Minibinder mutants against a bacterial MITD1 C-terminal phospholipase D-like domain-containing protein

Target sequence: MSFDDLFGKYLSWVRTITVTDPYIRLFHQIRNFMELLETILRFRTSGEEIHVHLVTCAEEGKPMQQLDQLTRIQESAQELGVYVTWTFDNSGSLHARHIVTDTGWKISLDRGLDIFLPYPMNDAFSFANKMQQFRRCRAFEVTYIRLQKQGCQALYED

Starting binder: MSRFERFVEDLDAFAERLRERFGADLEPRMKETGNGIVIVITLKFPEMTPEEAREVIRAVHEFLD

Computed backbone of the complex, before any changes:
Amino acid sequence: MSFDDLFGKYLSWVRTITVTDPYIRLFHQIRNFMELLETILRFRTSGEEIHVHLVTCAEEGKPMQQLDQLTRIQESAQELGVYVTWTFDNSGSLHARHIVTDTGWKISLDRGLDIFLPYPMNDAFSFANKMQQFRRCRAFEVTYIRLQKQGCQALYED
Amino acid sequence: MSRFERFVEDLDAFAERLRERFGADLEPRMKETGNGIVIVITLKFPEMTPEEAREVIRAVHEFLD
């Protein structure tokens, strides 16, 4: 099972995606976000620019390292027509973990994007460790919600 | 029987099959809006092999089509 399996069906004709997850801070969490961007690229409708906005929290001890890593992803994605931006929520009240598309889908994940078991970095030349479809999954919940264009506040909250 | 009532019965039967075959729980919820009924579907996955998880996701997506 992969992010392609979870999300791919919902990415057709998408031009704007908002990803909310308080924990895109540490290297492996930022790698998870990069893997989501890879799925978005694979399912992109031909010739369309895609805007991906990340809402997350700043890493307390090393915010410059987080910022550098997100900036590297932004620069790389821009070359492929994917425009990545982010907001750091400093309120201390961000708990939501979901993906919202401009085509009217909200996909909530109890673990956010951290659903695959980690693999050792010193085993970087194993195809089975790099390919999501061969990685073992943690127990997790996914919720698919079709949003309405207007009139229902409950559809935008968990 | 209305189309809505038939869908609920089909959804309940499908959820039972997922639980029996894979141990995965499908928890549907219905919300009334000004534009009709919105279906909210939660899938709960136990720890499982990649192949089992893919089978569950594929089955859910086929049912929703």

All structures and outcomes were computed rather than measured, and shifts in binding reflect how a structure prediction model rated each mutant's interface.

Mutant 1. R54H and H61N changed the binder's second helix, where R54 lay against target M1 and D5, and H61 touched and hydrogen-bonded to target K9 and Y10. The mutant ranked better and became the parent sequence, the basis for further changes. H54 only grazed its neighbors. N61 lost target Y10, kept K9 and hydrogen-bonded to the D5 backbone, while binder I57 reached target M1. Shorter side chains may have let the helix settle closer.

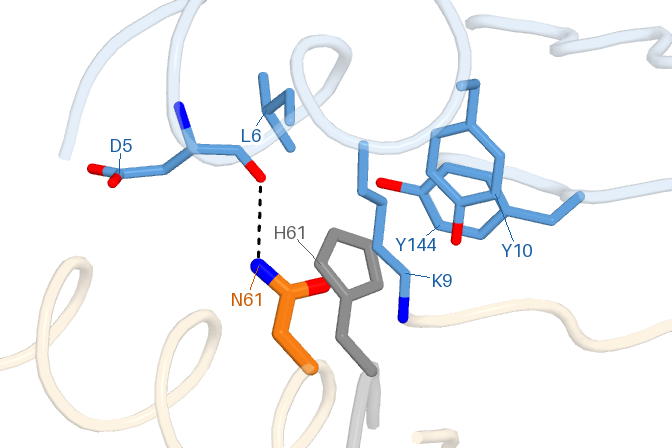
H61N near target D5, K9 and Y10, with the old side chain gray, the new one orange and target residues blue. In every panel, a dashed line is a polar contact in that particular model; only those that persist from model to model count as bonds in the text.

Mutant 2. I39V shortened a residue in the binder's second strand that brushed target Y144 and R146, and H54E replaced the histidine grazing target M1 and D5. The modelled interaction became much weaker. No reliable pose emerged, but repulsion between the new glutamate and target D5 was a plausible cause.

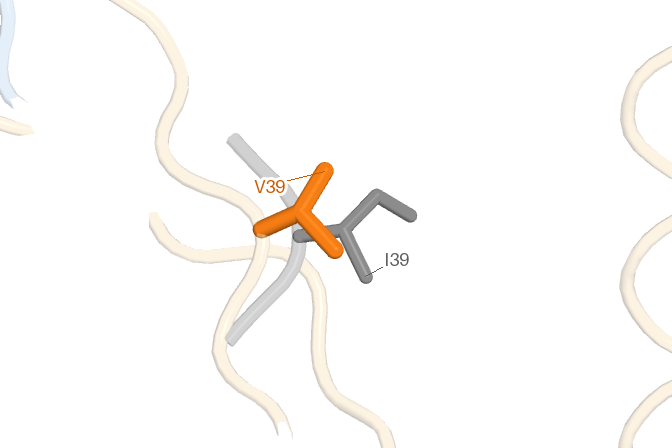
I39V, with the mutant laid onto the earlier design's pose and no target residue close enough to draw.

Mutant 3. V40E, F45L, E47Q and M48F spanned the second strand and following loop. V40 had rested on target I145, and F45 on target F140, with which it also paired backbones. E47 and M48 had skimmed target R136 and C137. This mutant ranked far worse and could not be placed with confidence. Putting a charge against hydrophobic target I145 may have contributed, though no change was isolated.

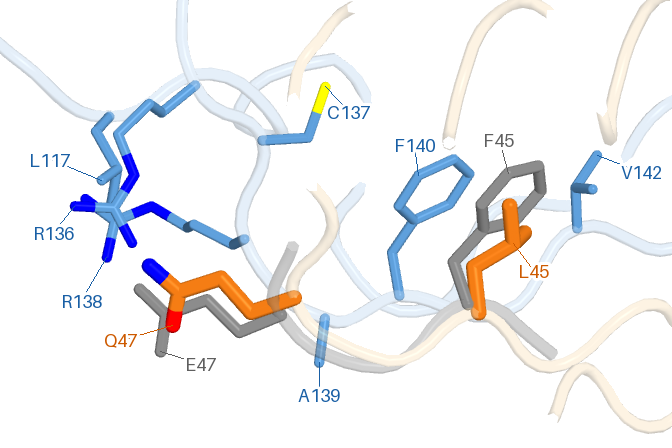
F45L and E47Q near target R136, C137, A139 and F140.

Mutant 4. F45V replaced the ring against target F140, and I57M altered the helix residue resting on target M1, D5 and L6. The pair greatly outperformed the parent sequence in silico and was carried forward. Both positions kept their partners, including the backbone bond to target F140, and binder E47 regained a salt bridge to target R136 present at the start. Valine's preference for strands and methionine's flexibility could each have improved the fit.

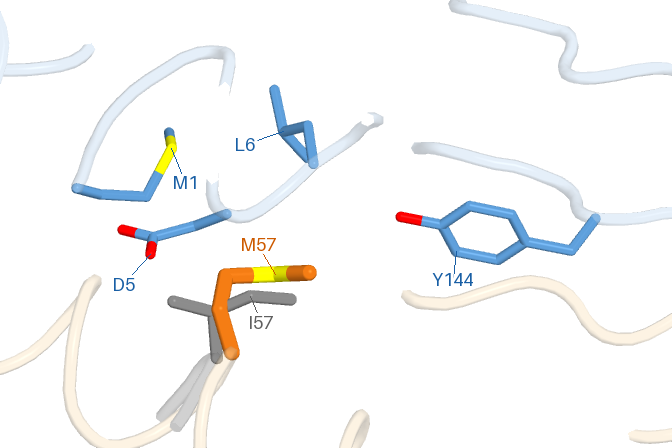
I57M beside target M1, D5, L6 and Y144.

Mutant 5. F4W in the first helix and P28A and K31H in the first strand accompanied I41L in the second strand. Only I41 had made a steady contact, a backbone hydrogen bond with target Y144. The modelled interaction grew stronger, and all four changes entered the parent sequence. L41 kept that bond, binder K44 gained a salt bridge to target E141, and binder N61 lost its hydrogen bond to target K9. The benefit may have been indirect, perhaps from removing a proline that strained the binder's sheet.

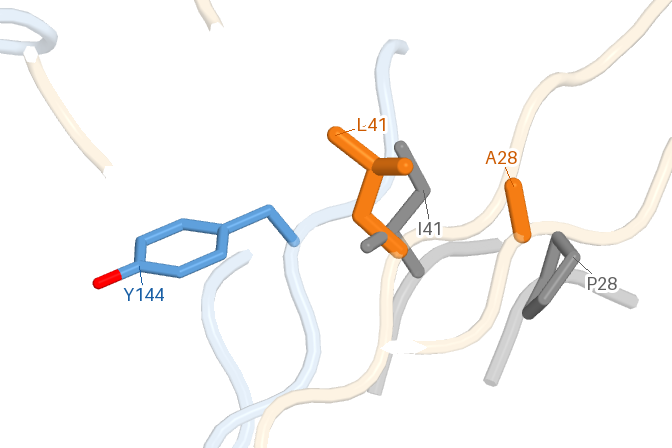
I41L and P28A, shown with target Y144.

Mutant 6. L43A trimmed a strand residue that lay against target V142 and paired with its backbone, while M48F enlarged a loop residue skimming target R136 and C137. The ranking fell sharply, and no dependable complex was predicted. Alanine can make the same backbone bonds, so lost leucine packing was a likelier explanation, although M48F, also present in mutant 3, remained suspect.

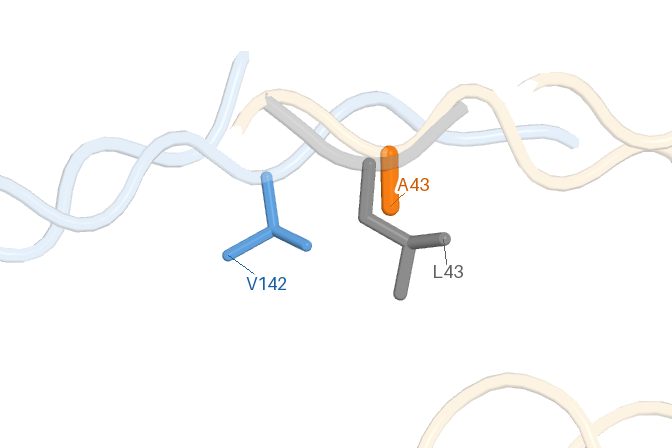
L43A beside target V142.

Mutant 7. L43K replaced the leucine on target V142, and L64Y replaced a helix residue lightly touching target K9 and Y10. In silico, the mutant underperformed by a wide margin. Its placement was uncertain. Lysine probably suited the nonpolar valine poorly, but the tyrosine's effect could not be separated.

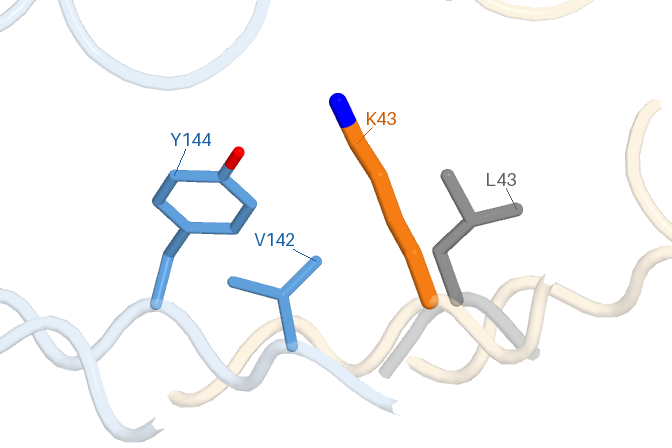
L43K near target V142 and Y144.

Mutant 8. H54L and M57R altered the second helix, where H54 by now hydrogen-bonded to target D5 and M57 covered target M1, D5 and L6. The modelled interaction weakened greatly. L54 merely brushed target M1, and R57 retained only target D5. Binder P50, N61 and D65 lost their polar links to target M1, D5 and K9, respectively. New backbone bonds from binder I37 to target Q148 and binder M48 to target C137 did not compensate. Losing a hydrogen bond while charging a largely nonpolar contact probably displaced the helix.

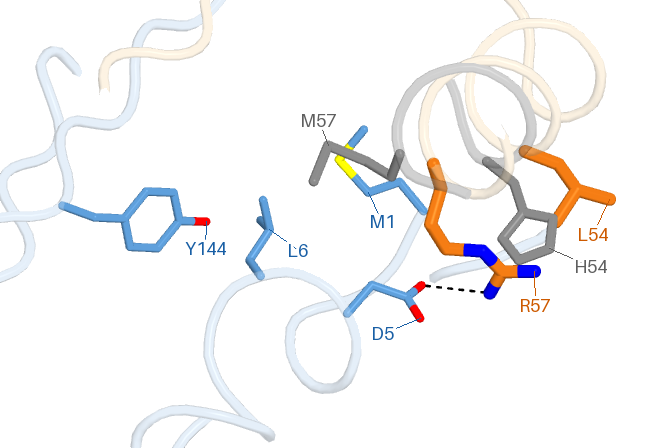
M57R and H54L near target M1, D5, L6 and Y144.

Mutant 9. V40K changed the strand valine on target I145, and A53E the helix alanine on target M1. Together they ranked far worse. K40 still met target I145, and E53 touched target M1 and C137. Binder R3 and W4 also reached target L155, and binder M30 reached target Y156. The cost of holding charges against nonpolar side chains may have outweighed this added contact.

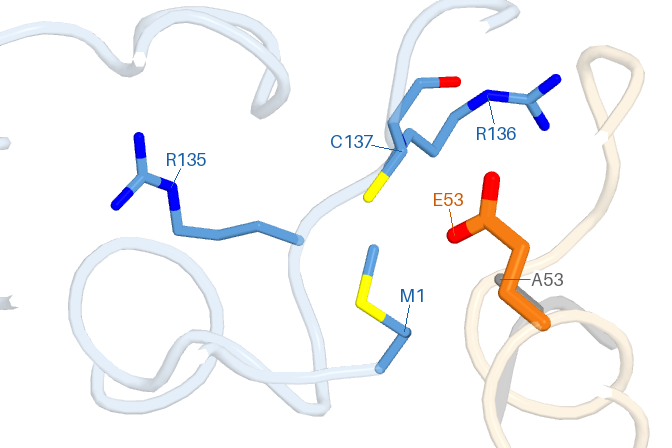
A53E near target M1, R135, R136 and C137.

Mutant 10. T33S and G36A changed the loop before the second strand, where neither residue had steadily touched the target. The ranking was essentially unchanged, and the parent sequence was retained. S33 remained clear, A36 grazed target Q148, and binder I37 paired with that residue's backbone. An extra bond at this edge apparently mattered little.

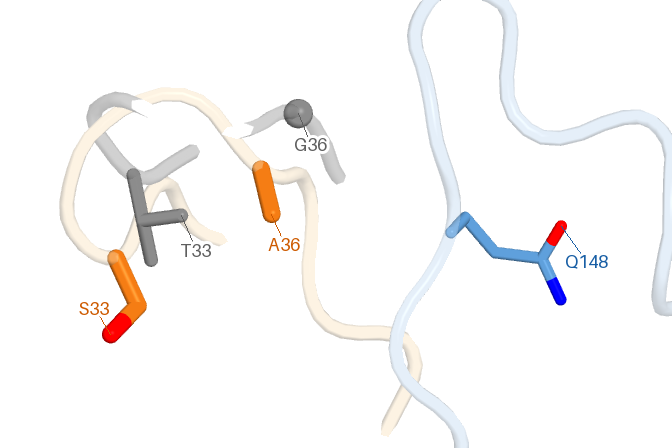
G36A and T33S with target Q148, the old binder laid onto the new pose.

Mutant 11. T33W, I37F, P50Y and M57R came together. T33 and I37 had lacked steady contacts. P50 had nestled against target F134, R135 and R136 and made a backbone bond with target M1, while M57 had covered target M1, D5 and L6. The mutant heavily underperformed in silico, giving no trustworthy pose. Tyrosine may have crowded the proline's site, and M57R had already accompanied a large drop in mutant 8.

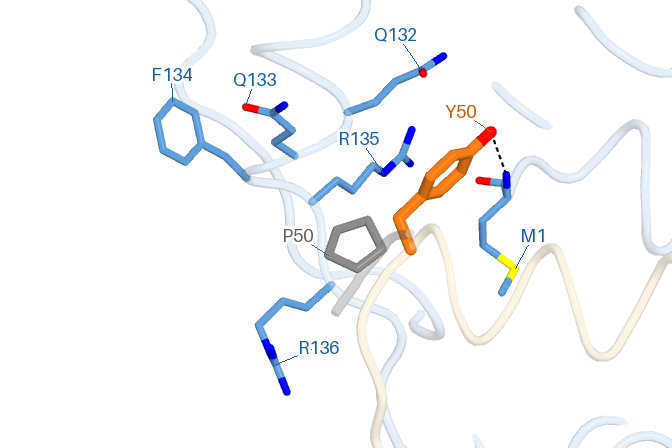
P50Y near target M1, F134, R135 and R136.

Mutant 12. L41A and L43R replaced leucines that paired backbones with target Y144 and V142, respectively, with L43 also resting on that valine. A much weaker modelled interaction followed, without a reliable pose. As with alanine and lysine at position 43, arginine probably could not reproduce leucine's nonpolar fit, though L41A may have added to the loss.

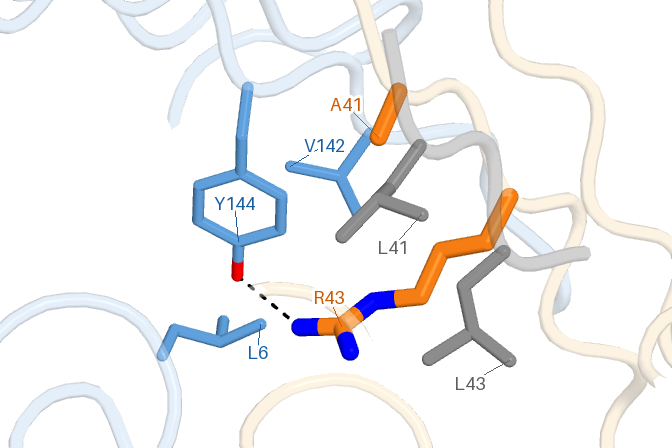
L43R and L41A near target L6, V142 and Y144.

Mutant 13. I39V and L41G shortened two strand residues. I39 had skimmed target Y144, I145 and R146, and L41 had bonded to the Y144 backbone. The mutant ranked worse. G41 kept its bond and V39 gained a backbone bond with target R146, so the contacts did not explain the decline. Glycine may have loosened the strand. This milder loss pointed toward H54E in mutant 2 and L43R in mutant 12 as the costlier changes.

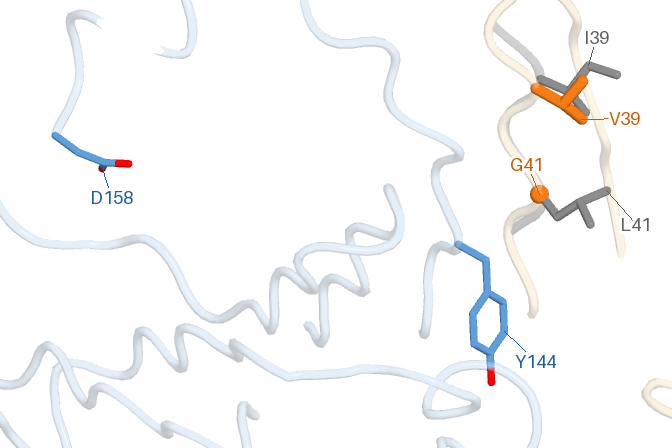
I39V and L41G with target Y144 and D158.

Mutant 14. G36I and I37R sat where the loop entered the second strand, and neither old residue had a steady target partner. The modelled interaction stayed about level, and neither change was kept. I36 brushed target Q148, while R37 found no lasting contact. This margin seemed open enough to tolerate bulk and charge.

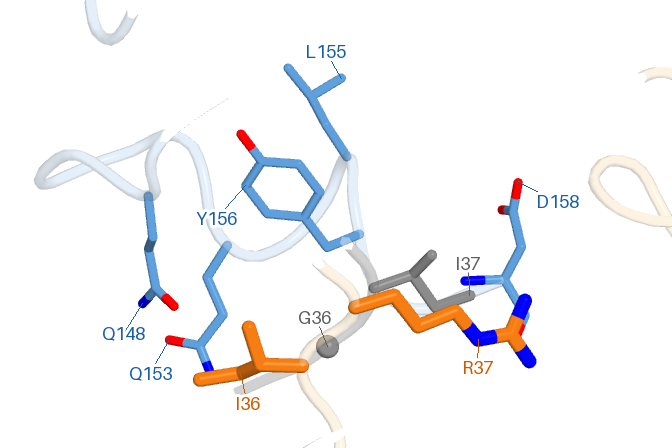
I37R and G36I with target Q148, Q153, L155, Y156 and D158.

Mutant 15. V40L, T42W, K44N and P46W ran along the second strand into the loop. V40 had rested on target I145, T42 had touched target E141 and hydrogen-bonded to target T143, K44 had formed a salt bridge with target E141, and P46 had grazed target A139. The combination ranked far below the parent sequence, and its binding mode was unresolved. Removing the threonine hydroxyl and lysine charge probably spoiled the polar match, and the tryptophans may have added crowding.

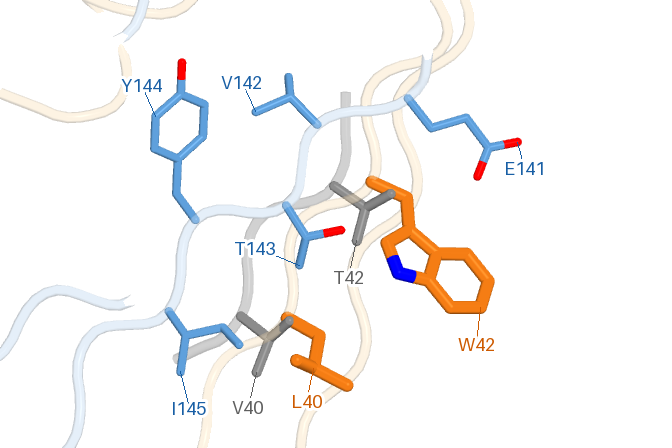
T42W and V40L near target E141, T143 and I145.

Mutant 16. L43Y, P46Y, P50L and D65F were combined. L43 had lain on target V142, P46 had brushed target A139, P50 had met target M1 and F134 through R136, and D65 had formed a salt bridge with target K9. Performance in silico dropped steeply, with no credible placement. Extra bulk at binder positions 43 and 50 and loss of the terminal acidic side chain were all possible causes.

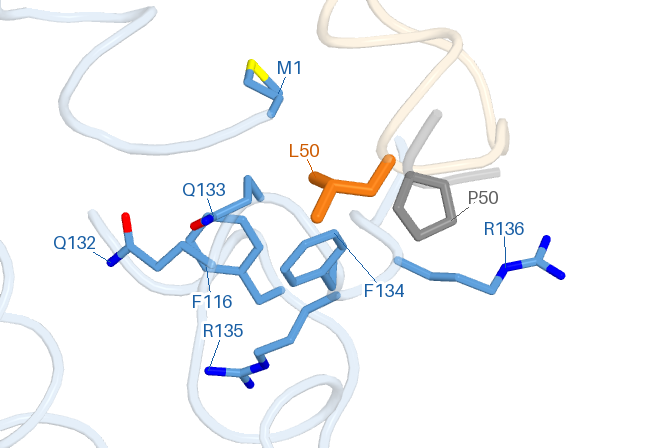
P50L near target M1, F134, R135 and R136.

The best design overall was mutant 5, carrying F4W, P28A, K31H, I41L, F45V, R54H, I57M and H61N. It ranked far better than the start, and its interface was confidently predicted.

Final binder: MSRWERFVEDLDAFAERLRERFGADLEARMHETGNGIVIVLTLKVPEMTPEEAHEVMRAVNEFLD

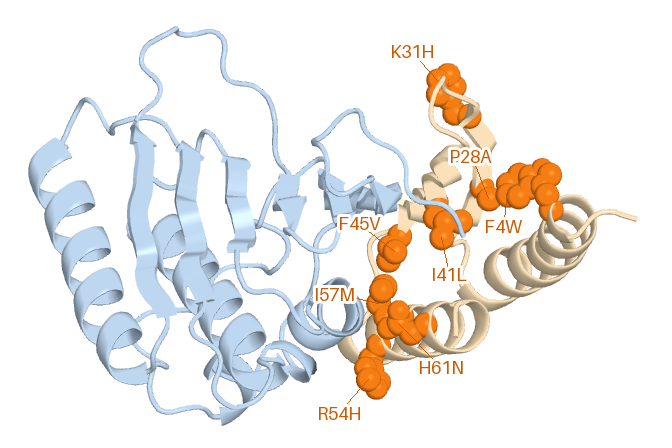
The final complex, with the target pale blue, the binder pale orange and side chains that differ from the start as orange spheres.

The predictions favored a binder strand pairing backbones with target Y144, V142 and F140 through L41, L43 and V45, all medium-sized nonpolar residues. Between them, side chains matched their neighbors: nonpolar V40 on target I145, hydroxyl-bearing T42 at target T143, and positive K44 at target E141.

On the binder's second helix, they favored compact P50 against target F134 through R136, small A53 on target M1, flexible nonpolar M57 across target M1, D5 and L6, and hydrogen-bonding H54 and N61 at target D5. Acidic E47 and D65 flanked this helix, pairing with target R136 and K9.

The predictions disfavored mutants with charges at binder positions 40, 43, 53 or 57, glutamate or leucine at 54, larger residues at 50, glycine at 41, or any tested replacement of L43. Every change came with others, so these individual preferences remained inferences. Added contacts near target Q148 brought no evident gain, and the predictions favored preserving the fit of the central strand and helix over extending the interface.